# Reading a minibinder interface on a Dabb family protein

A lone tryptophan sits in a helix of the target, a Dabb family protein from Cytophagaceae. The site around it takes in polar helical residues and a strand where acidic and hydrophobic side chains mix. Facing it is a helical minibinder of 94 residues.

Target sequence: MLSPISHTAVLKFKPAVSEQEKLEFFKALKNLESISGVQKLEISKQISTKNHFEYFFSMIFDTQEIYDAYSNHSLHNEFVQTYWIPLVEDFMEIDTIKI

Starting binder: SLSKEEKIKRYQREHERLKKELANAKSSEEEWRVFRKGTELRKRARKEFGSEDEEAQAVLNEIYSEQIQAYKAFIARLRAKRAASGGGSSAAKS

A model of the two together, with the target as the first chain:
Amino acid sequence: MLSPISHTAVLKFKPAVSEQEKLEFFKALKNLESISGVQKLEISKQISTKNHFEYFFSMIFDTQEIYDAYSNHSLHNEFVQTYWIPLVEDFMEIDTIKI
Amino acid sequence: SLSKEEKIKRYQREHERLKKELANAKSSEEEWRVFRKGTELRKRARKEFGSEDEEAQAVLNEIYSEQIQAYKAFIARLRAKRAASGGGSSAAKS
Repeated sequence: MLSPISHTAVLKFKPAVSEQEKLEFFKALKNLESISGVQKLEISKQISTKNHFEYFFSMIFDTQEIYDAYSNHSLHNEFVQTYWIPLVEDFMEIDTIKI
Repeated sequence: SLSKEEKIKRYQREHERLKKELANAKSSEEEWRVFRKGTELRKRARKEFGSEDEEAQAVLNEIYSEQIQAYKAFIARLRAKRAASGGGSSAAKS
């Protein structure tokens, strides 16, 4: 019995990041949907003050093997190098399975 | 002019220098500078090799994967330092 993996991240941008840079970041993030096995990509803005993160995204992968392939995919690595590392100040990744 | 293999070796050597610079970094700001240099390395490689050069892209992708692993470890260390600095006020854990 296989439980799909929910890959979730919350993030905060560096203070100097412009609104145009944020738009480009999210366009590139949405393009990750093209990687085989990525399902149900959701991108959302935080509206509460319970923590300092500003944005949320999640994806679903059917198996650990599919998730590992995503993590090593060149498009994923290009996104991280081009957009994530330069623009993100802090983030937290949370990977879960349903109970 | 340099062969494709010699150009790839040059990027591999530059990556090794960045790993050494990261190991010698004395502040988070120095570590951030290393990760920005990694981004610049990728941008130069993208310009020098077309995205359709599958052999070059596979080798460079291994370099990028290593840089990303180091970056994630760095962020985890920053989070741990922040938690330790504020840990005296953490009611949920004490």

Binding has not been measured, and every structure and outcome here is computed. Each round makes one substitution in the incumbent, the best binder so far.

## Round 1: R79L

Can you tell whether R79L makes this a weaker predicted binder?

Prediction: Yes, a weaker binder. In the binder's third helix, R79 forms a salt bridge with target D90, hydrogen bonds to the F91 backbone and rests against M92. Leucine can make neither polar contact, which may be why the variant has no reliable placement. The starting design remains the incumbent.

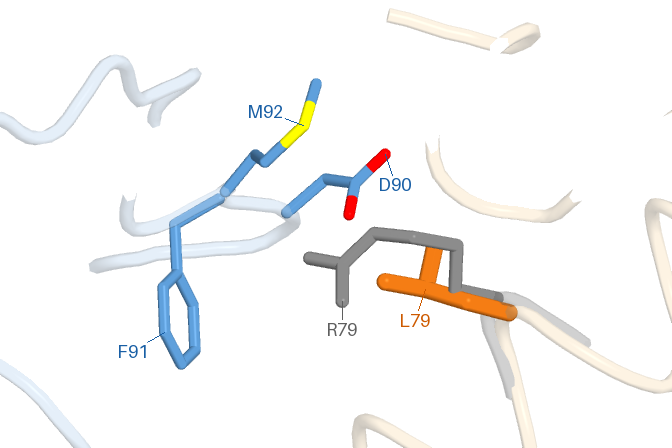
R79L beside target D90, F91 and M92, with the old side chain gray, the new one orange and target residues blue. Only one of the repeated predictions is pictured each time, with dashes for its possible hydrogen bonds; the discussion ignores those that don't recur across predictions.

## Round 2: I75F

Does I75F damage modelled binding to the target?

Prediction: It doesn't; binding holds about steady. I75, in the binder's third helix, lies against target F91. Phenylalanine keeps that contact and also reaches E89 and D90, but touching more residues brings no evident benefit. The substitution is not kept.

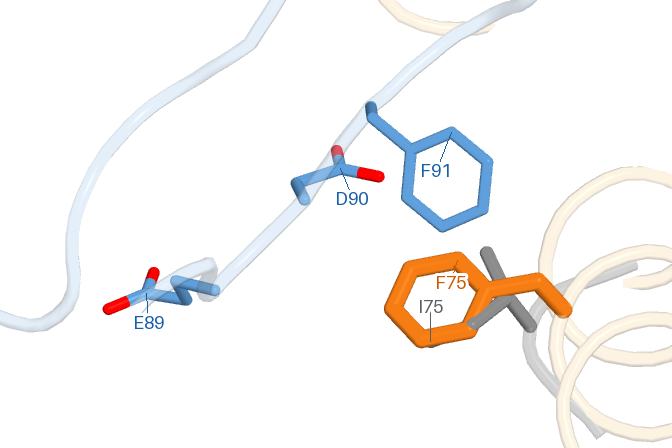
I75F beside target E89, D90 and F91.

## Round 3: Y71I

Is the Y71I variant expected to hold the target more tightly?

Prediction: Seemingly not; its grip loosens greatly. The ring of Y71, in the binder's third helix, nestles against target W84, I85 and F91. Short, branched isoleucine probably cannot cover this hydrophobic patch, and no convincing complex emerges. Y71 stays.

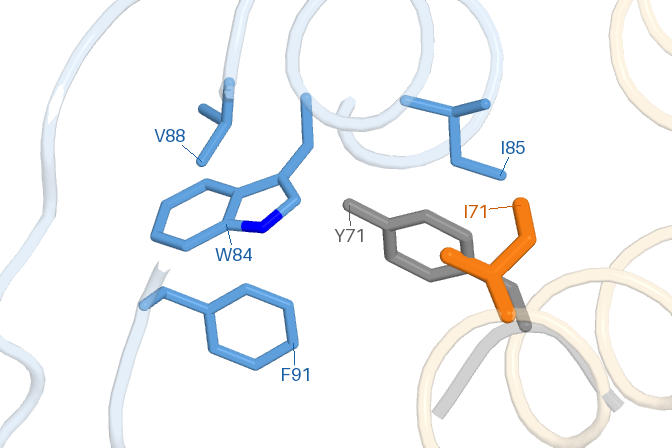
Y71I laid onto the incumbent's pose, with target W84, I85, V88 and F91.

## Round 4: S65N

Does S65N strengthen predicted binding?

Prediction: No, binding gets weaker. Binder S65, in the third helix, hydrogen bonds to target N77. Asparagine can also form hydrogen bonds, but its longer side chain may not suit the spacing, and the variant's position on the target is uncertain. Serine is retained.

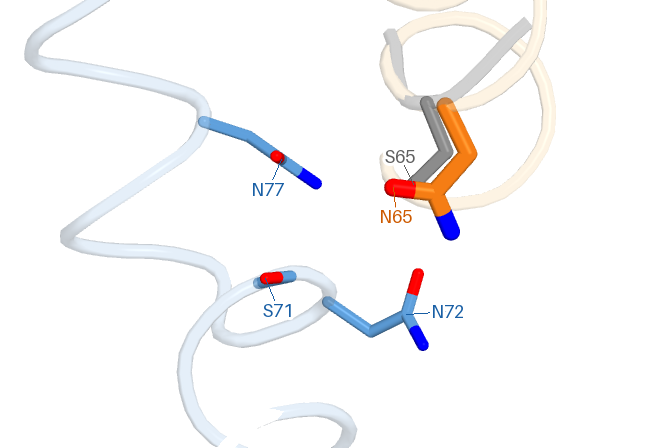
S65N laid onto the incumbent's pose, with target S71, N72 and N77.

## Round 5: F35V

Would you expect F35V to destabilise the binder–target complex?

Prediction: Yes, the complex is likely much less stable. F35, in the binder's second helix, only grazes target I85, yet the valine variant finds no dependable fit. So light a contact does not explain the loss; perhaps the ring supports the binder's own helices. The incumbent stands.

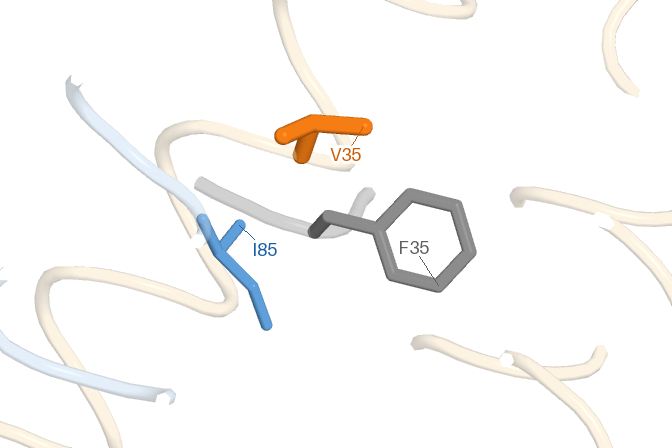
F35V laid onto the incumbent's pose, with target I85.

## Round 6: S1G

Can you tell whether S1G makes this a weaker predicted binder?

Prediction: Not weaker, just about equivalent. The binder's first residue lies in a loop and makes no lasting contact with the target as either serine or glycine, so the hydroxyl presumably matters little. The incumbent is unchanged.

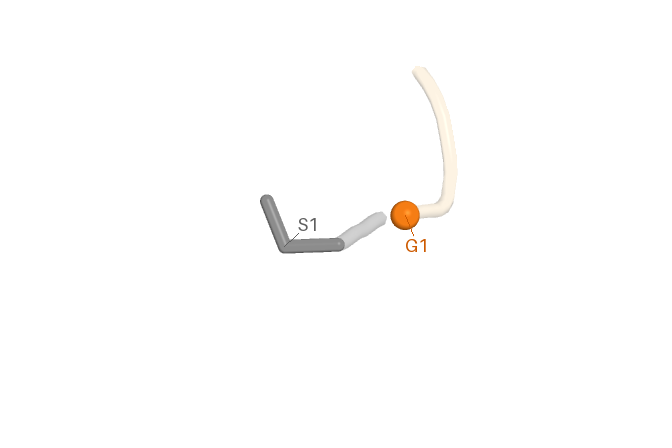
S1G, with no target residue near enough to draw.

## Round 7: Y64R

Does Y64R damage modelled binding to the target?

Prediction: It does; binding suffers. Y64, in the binder's third helix, merely brushes target N77 and Q81, and the arginine variant cannot be placed with confidence. A flat ring may suit these neutral amides better than a flexible, charged chain, though the contacts are too slight to say. Y64 stays.

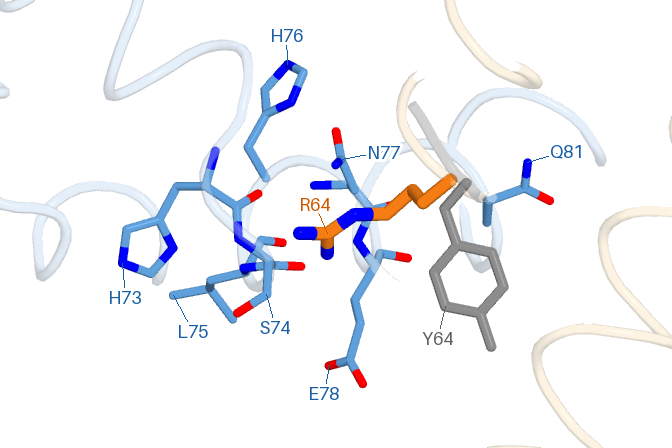
Y64R laid onto the incumbent's pose, with nearby target residues including S74, N77, E78 and Q81.

## Round 8: R42H

Is the R42H variant expected to hold the target more tightly?

Prediction: Seemingly yes, and by a wide margin. R42, in the binder's second helix, forms a salt bridge with target E78 and leans on Q81. Histidine keeps only the Q81 contact. Meanwhile, binder T39 trades a hydrogen bond to the Q81 backbone for packing against target Q81 and I85, and binder Y64 settles against target N77.

The compact ring may let the helices seat more snugly, outweighing the lost salt bridge. The R42H variant becomes the incumbent.

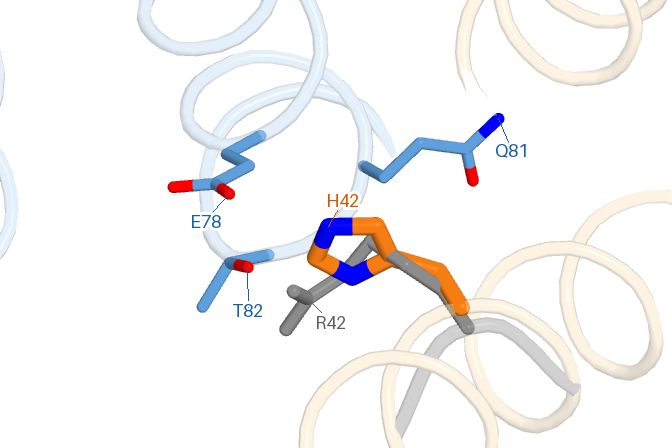
R42H beside target E78, Q81 and T82.

## Round 9: T39M

Does T39M strengthen predicted binding?

Prediction: No, binding gets weaker. At this position in the binder's second helix, threonine and methionine both touch target Q81 and I85, so the contacts leave the result unexplained. The longer side chain may crowd a close fit. T39 is retained.

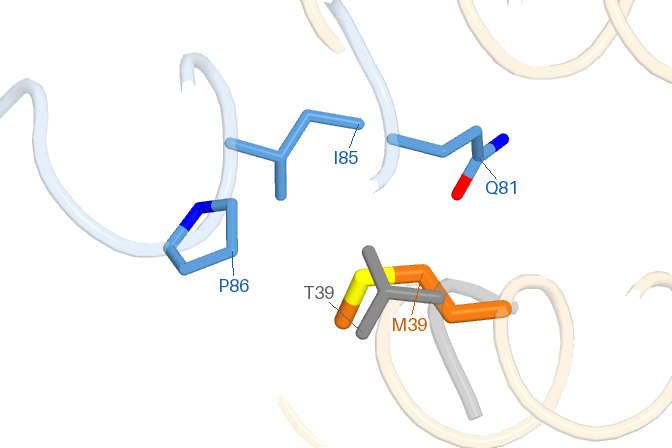
T39M beside target Q81, I85 and P86.

## Round 10: Y71I

With H42 now in the binder, would you expect Y71I to destabilise the complex?

Prediction: Yes, the complex is likely destabilised severely. Binder Y71 still spans target W84, I85 and F91, and isoleucine again leaves the docking unresolved. The gain from the second helix apparently cannot make up for the missing ring. The incumbent stands.

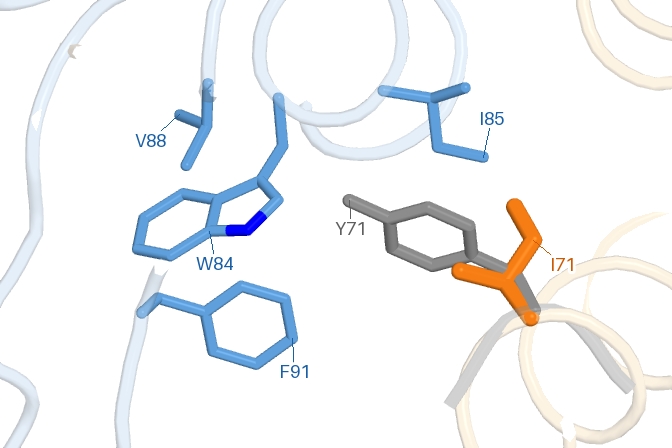
Y71I laid onto the incumbent's pose, with target W84, I85, V88 and F91.

## Round 11: S51T

Can you tell whether S51T makes this a weaker predicted binder?

Prediction: Not weaker; stronger, in fact. Position 51 lies in a binder loop, where neither residue steadily touches the target. Elsewhere, binder R46 gains a salt bridge with target E78, and binder K72 gains packing against target E93. The effect seems indirect, perhaps because branched threonine adjusts the loop and the helices beside it. S51T is carried forward with R42H.

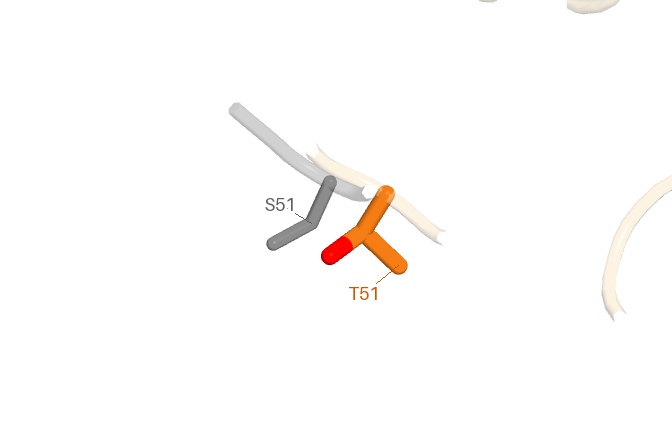
S51T, with no target residue near enough to draw.

## Round 12: I75M

Does I75M damage modelled binding to the target?

Prediction: It doesn't; binding improves. Methionine meets target F91 from the third helix just as isoleucine does, while binder W32 loses its contact with target K14. Neither observation accounts for the gain. A flexible chain may mould to F91 better than branched isoleucine or a rigid ring, although phenylalanine appears only on an earlier incumbent. I75M is kept.

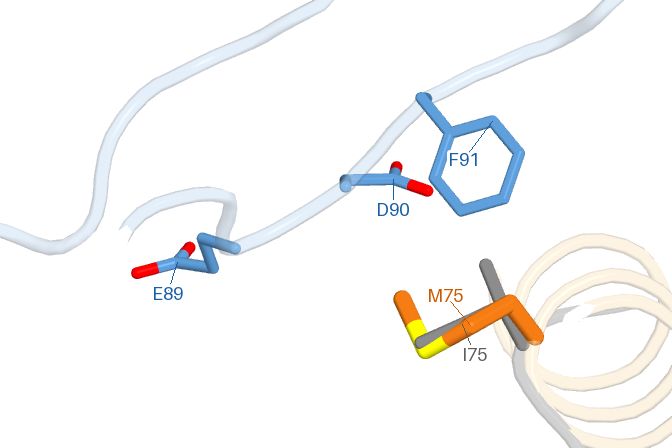
I75M beside target E89, D90 and F91.

## Round 13: K72R

Is the K72R variant expected to hold the target more tightly?

Prediction: Seemingly not; its grip stays similar. K72, in the binder's third helix, lies against target E93 and forms a salt bridge with it. Arginine preserves the bridge without the packing, while binder H42 picks up a contact with target T82. Either positive side chain appears to serve, and the incumbent keeps lysine.

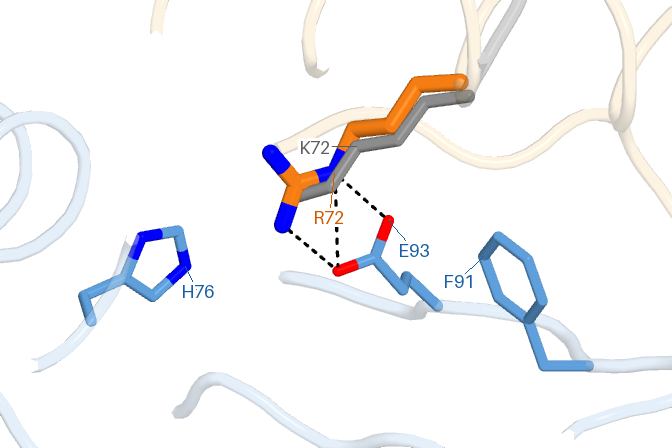
K72R beside target H76, F91 and E93.

## Round 14: Y71Q

Does Y71Q strengthen predicted binding?

Prediction: No, binding gets far weaker. Glutamine puts a polar amide where the binder's tyrosine covers target W84, I85 and F91, and no trustworthy arrangement results. Like isoleucine, it lacks the broad aromatic face this patch seems to favor. Y71 stays.

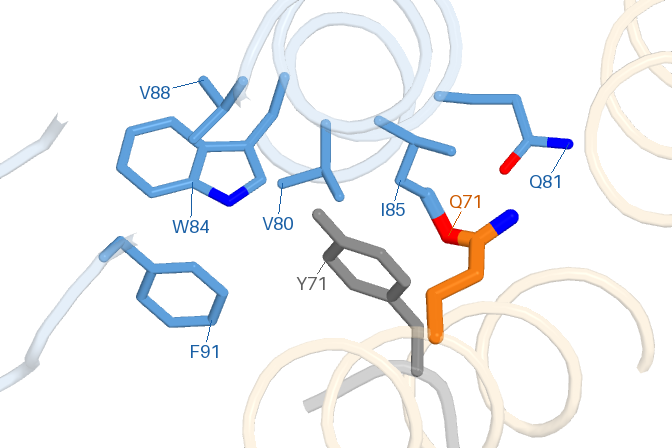
Y71Q among target V80, Q81, W84, I85, V88 and F91.

## Round 15: Y71W

Would you expect Y71W to destabilise the binder–target complex?

Prediction: Yes, the complex is likely far less stable. Tryptophan reaches target W84, I85 and F91, as tyrosine does. However, binder T39 loses target I85 and P86, and binder K72 loses its packing against target E93, although binder I68 gains target Q81.

The larger ring may push its neighbors out of place. Taken with isoleucine and glutamine, this suggests that size and shape matter as well as aromatic character. The incumbent stands.

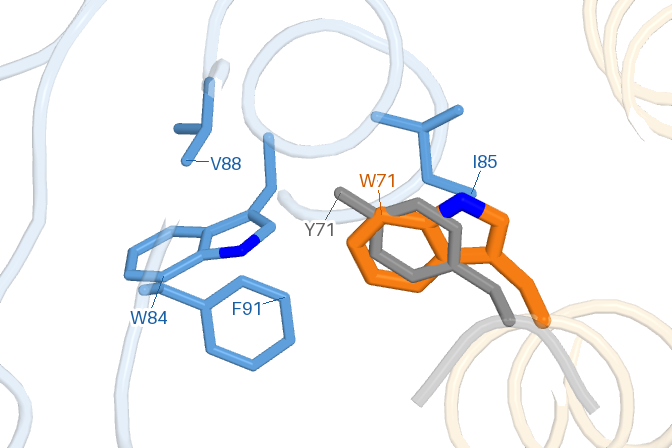
Y71W beside target W84, I85, V88 and F91.

## Round 16: N61L

Can you tell whether N61L makes this a weaker predicted binder?

Prediction: Yes, a much weaker binder. N61, in the binder's third helix, hydrogen bonds to target N77 and the N72 backbone, and touches S74. Leucine retains only the S74 contact. Binder S65 also loses its bonds to target N72 and N77, and binder T39 parts from target I85. Leucine is similar in size but has no amide, which probably unravels this polar network. N61 is retained.

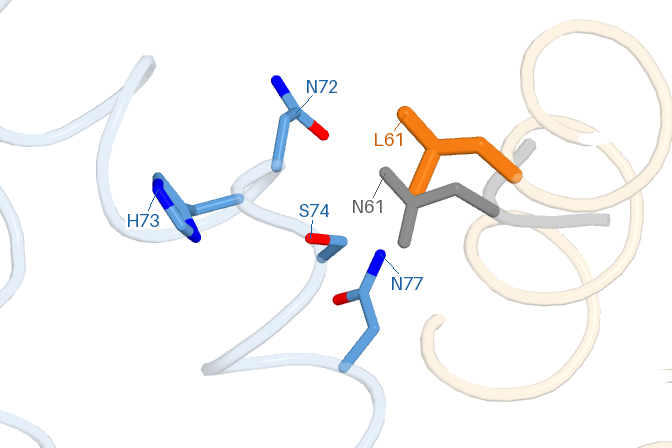
N61L beside target N72, H73, S74 and N77.

## Round 17: S65N

Does S65N damage modelled binding in the present incumbent?

Prediction: It does; binding suffers badly. Binder S65 now hydrogen bonds to both target N72 and N77, whereas asparagine holds no consistent contact. The binder shifts: its H42 leaves target Q81, its N61 leaves N72 and S74, and its W32 moves onto W84, I85 and F91. As in round 4, the longer side chain may not fit the polar network. The substitution is dropped.

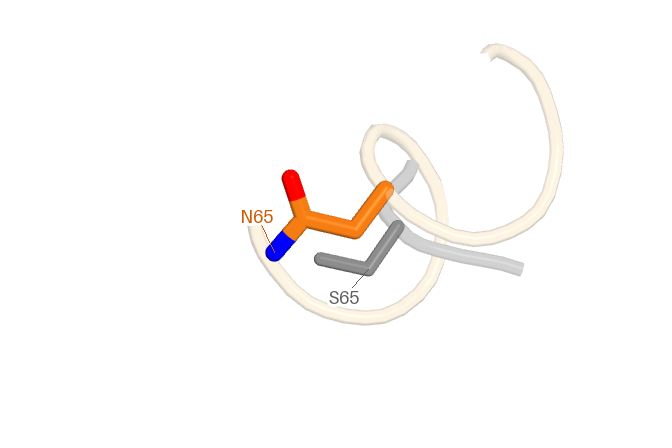
S65N with the old binder laid onto the new pose and no target residue near enough to draw.

## The best design

The best design carries R42H, S51T and I75M. It is predicted to bind far better than the start, with a confidently modelled interface.

Final binder: SLSKEEKIKRYQREHERLKKELANAKSSEEEWRVFRKGTELHKRARKEFGTEDEEAQAVLNEIYSEQIQAYKAFMARLRAKRAASGGGSSAAKS

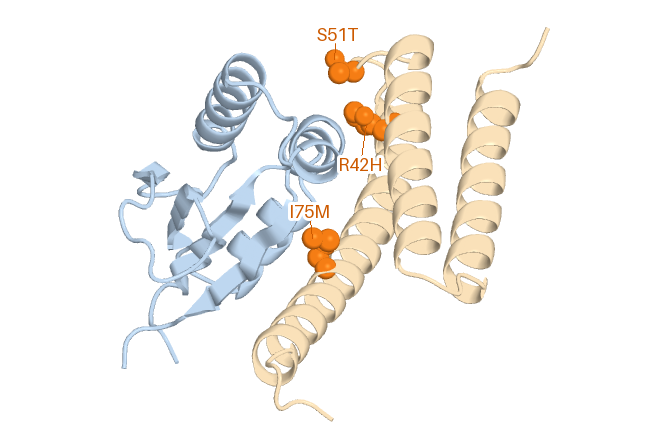
The whole final complex, with the target pale blue, the binder pale orange and the side chains that differ from the start as orange spheres.

## What this target wants

The predictions favor tyrosine at binder position 71, against the hydrophobic patch of target W84, I85 and F91, with methionine at 75 alongside. At target N72 and N77, they favor the short hydrogen-bonding side chains of binder N61 and S65. Between these regions, binder Y64, Q67 and I68 line the target helix.

Near target Q81, compact residues fare best in the models: threonine at binder position 39 and histidine at 42. Positive binder residues meet the surrounding acids, with R46 at E78, lysine or arginine 72 at E93, and R82 at D90. Binder R79 is favored over leucine and bonds to the target's strand backbone. Threonine at loop position 51 appears to help indirectly.

The predictions argue against isoleucine, glutamine or tryptophan at 71, leucine at 61 or 79, asparagine at 65 and methionine at 39. They also favor keeping the rings of binder F35 and Y64, since even a residue with little direct contact can be costly to replace.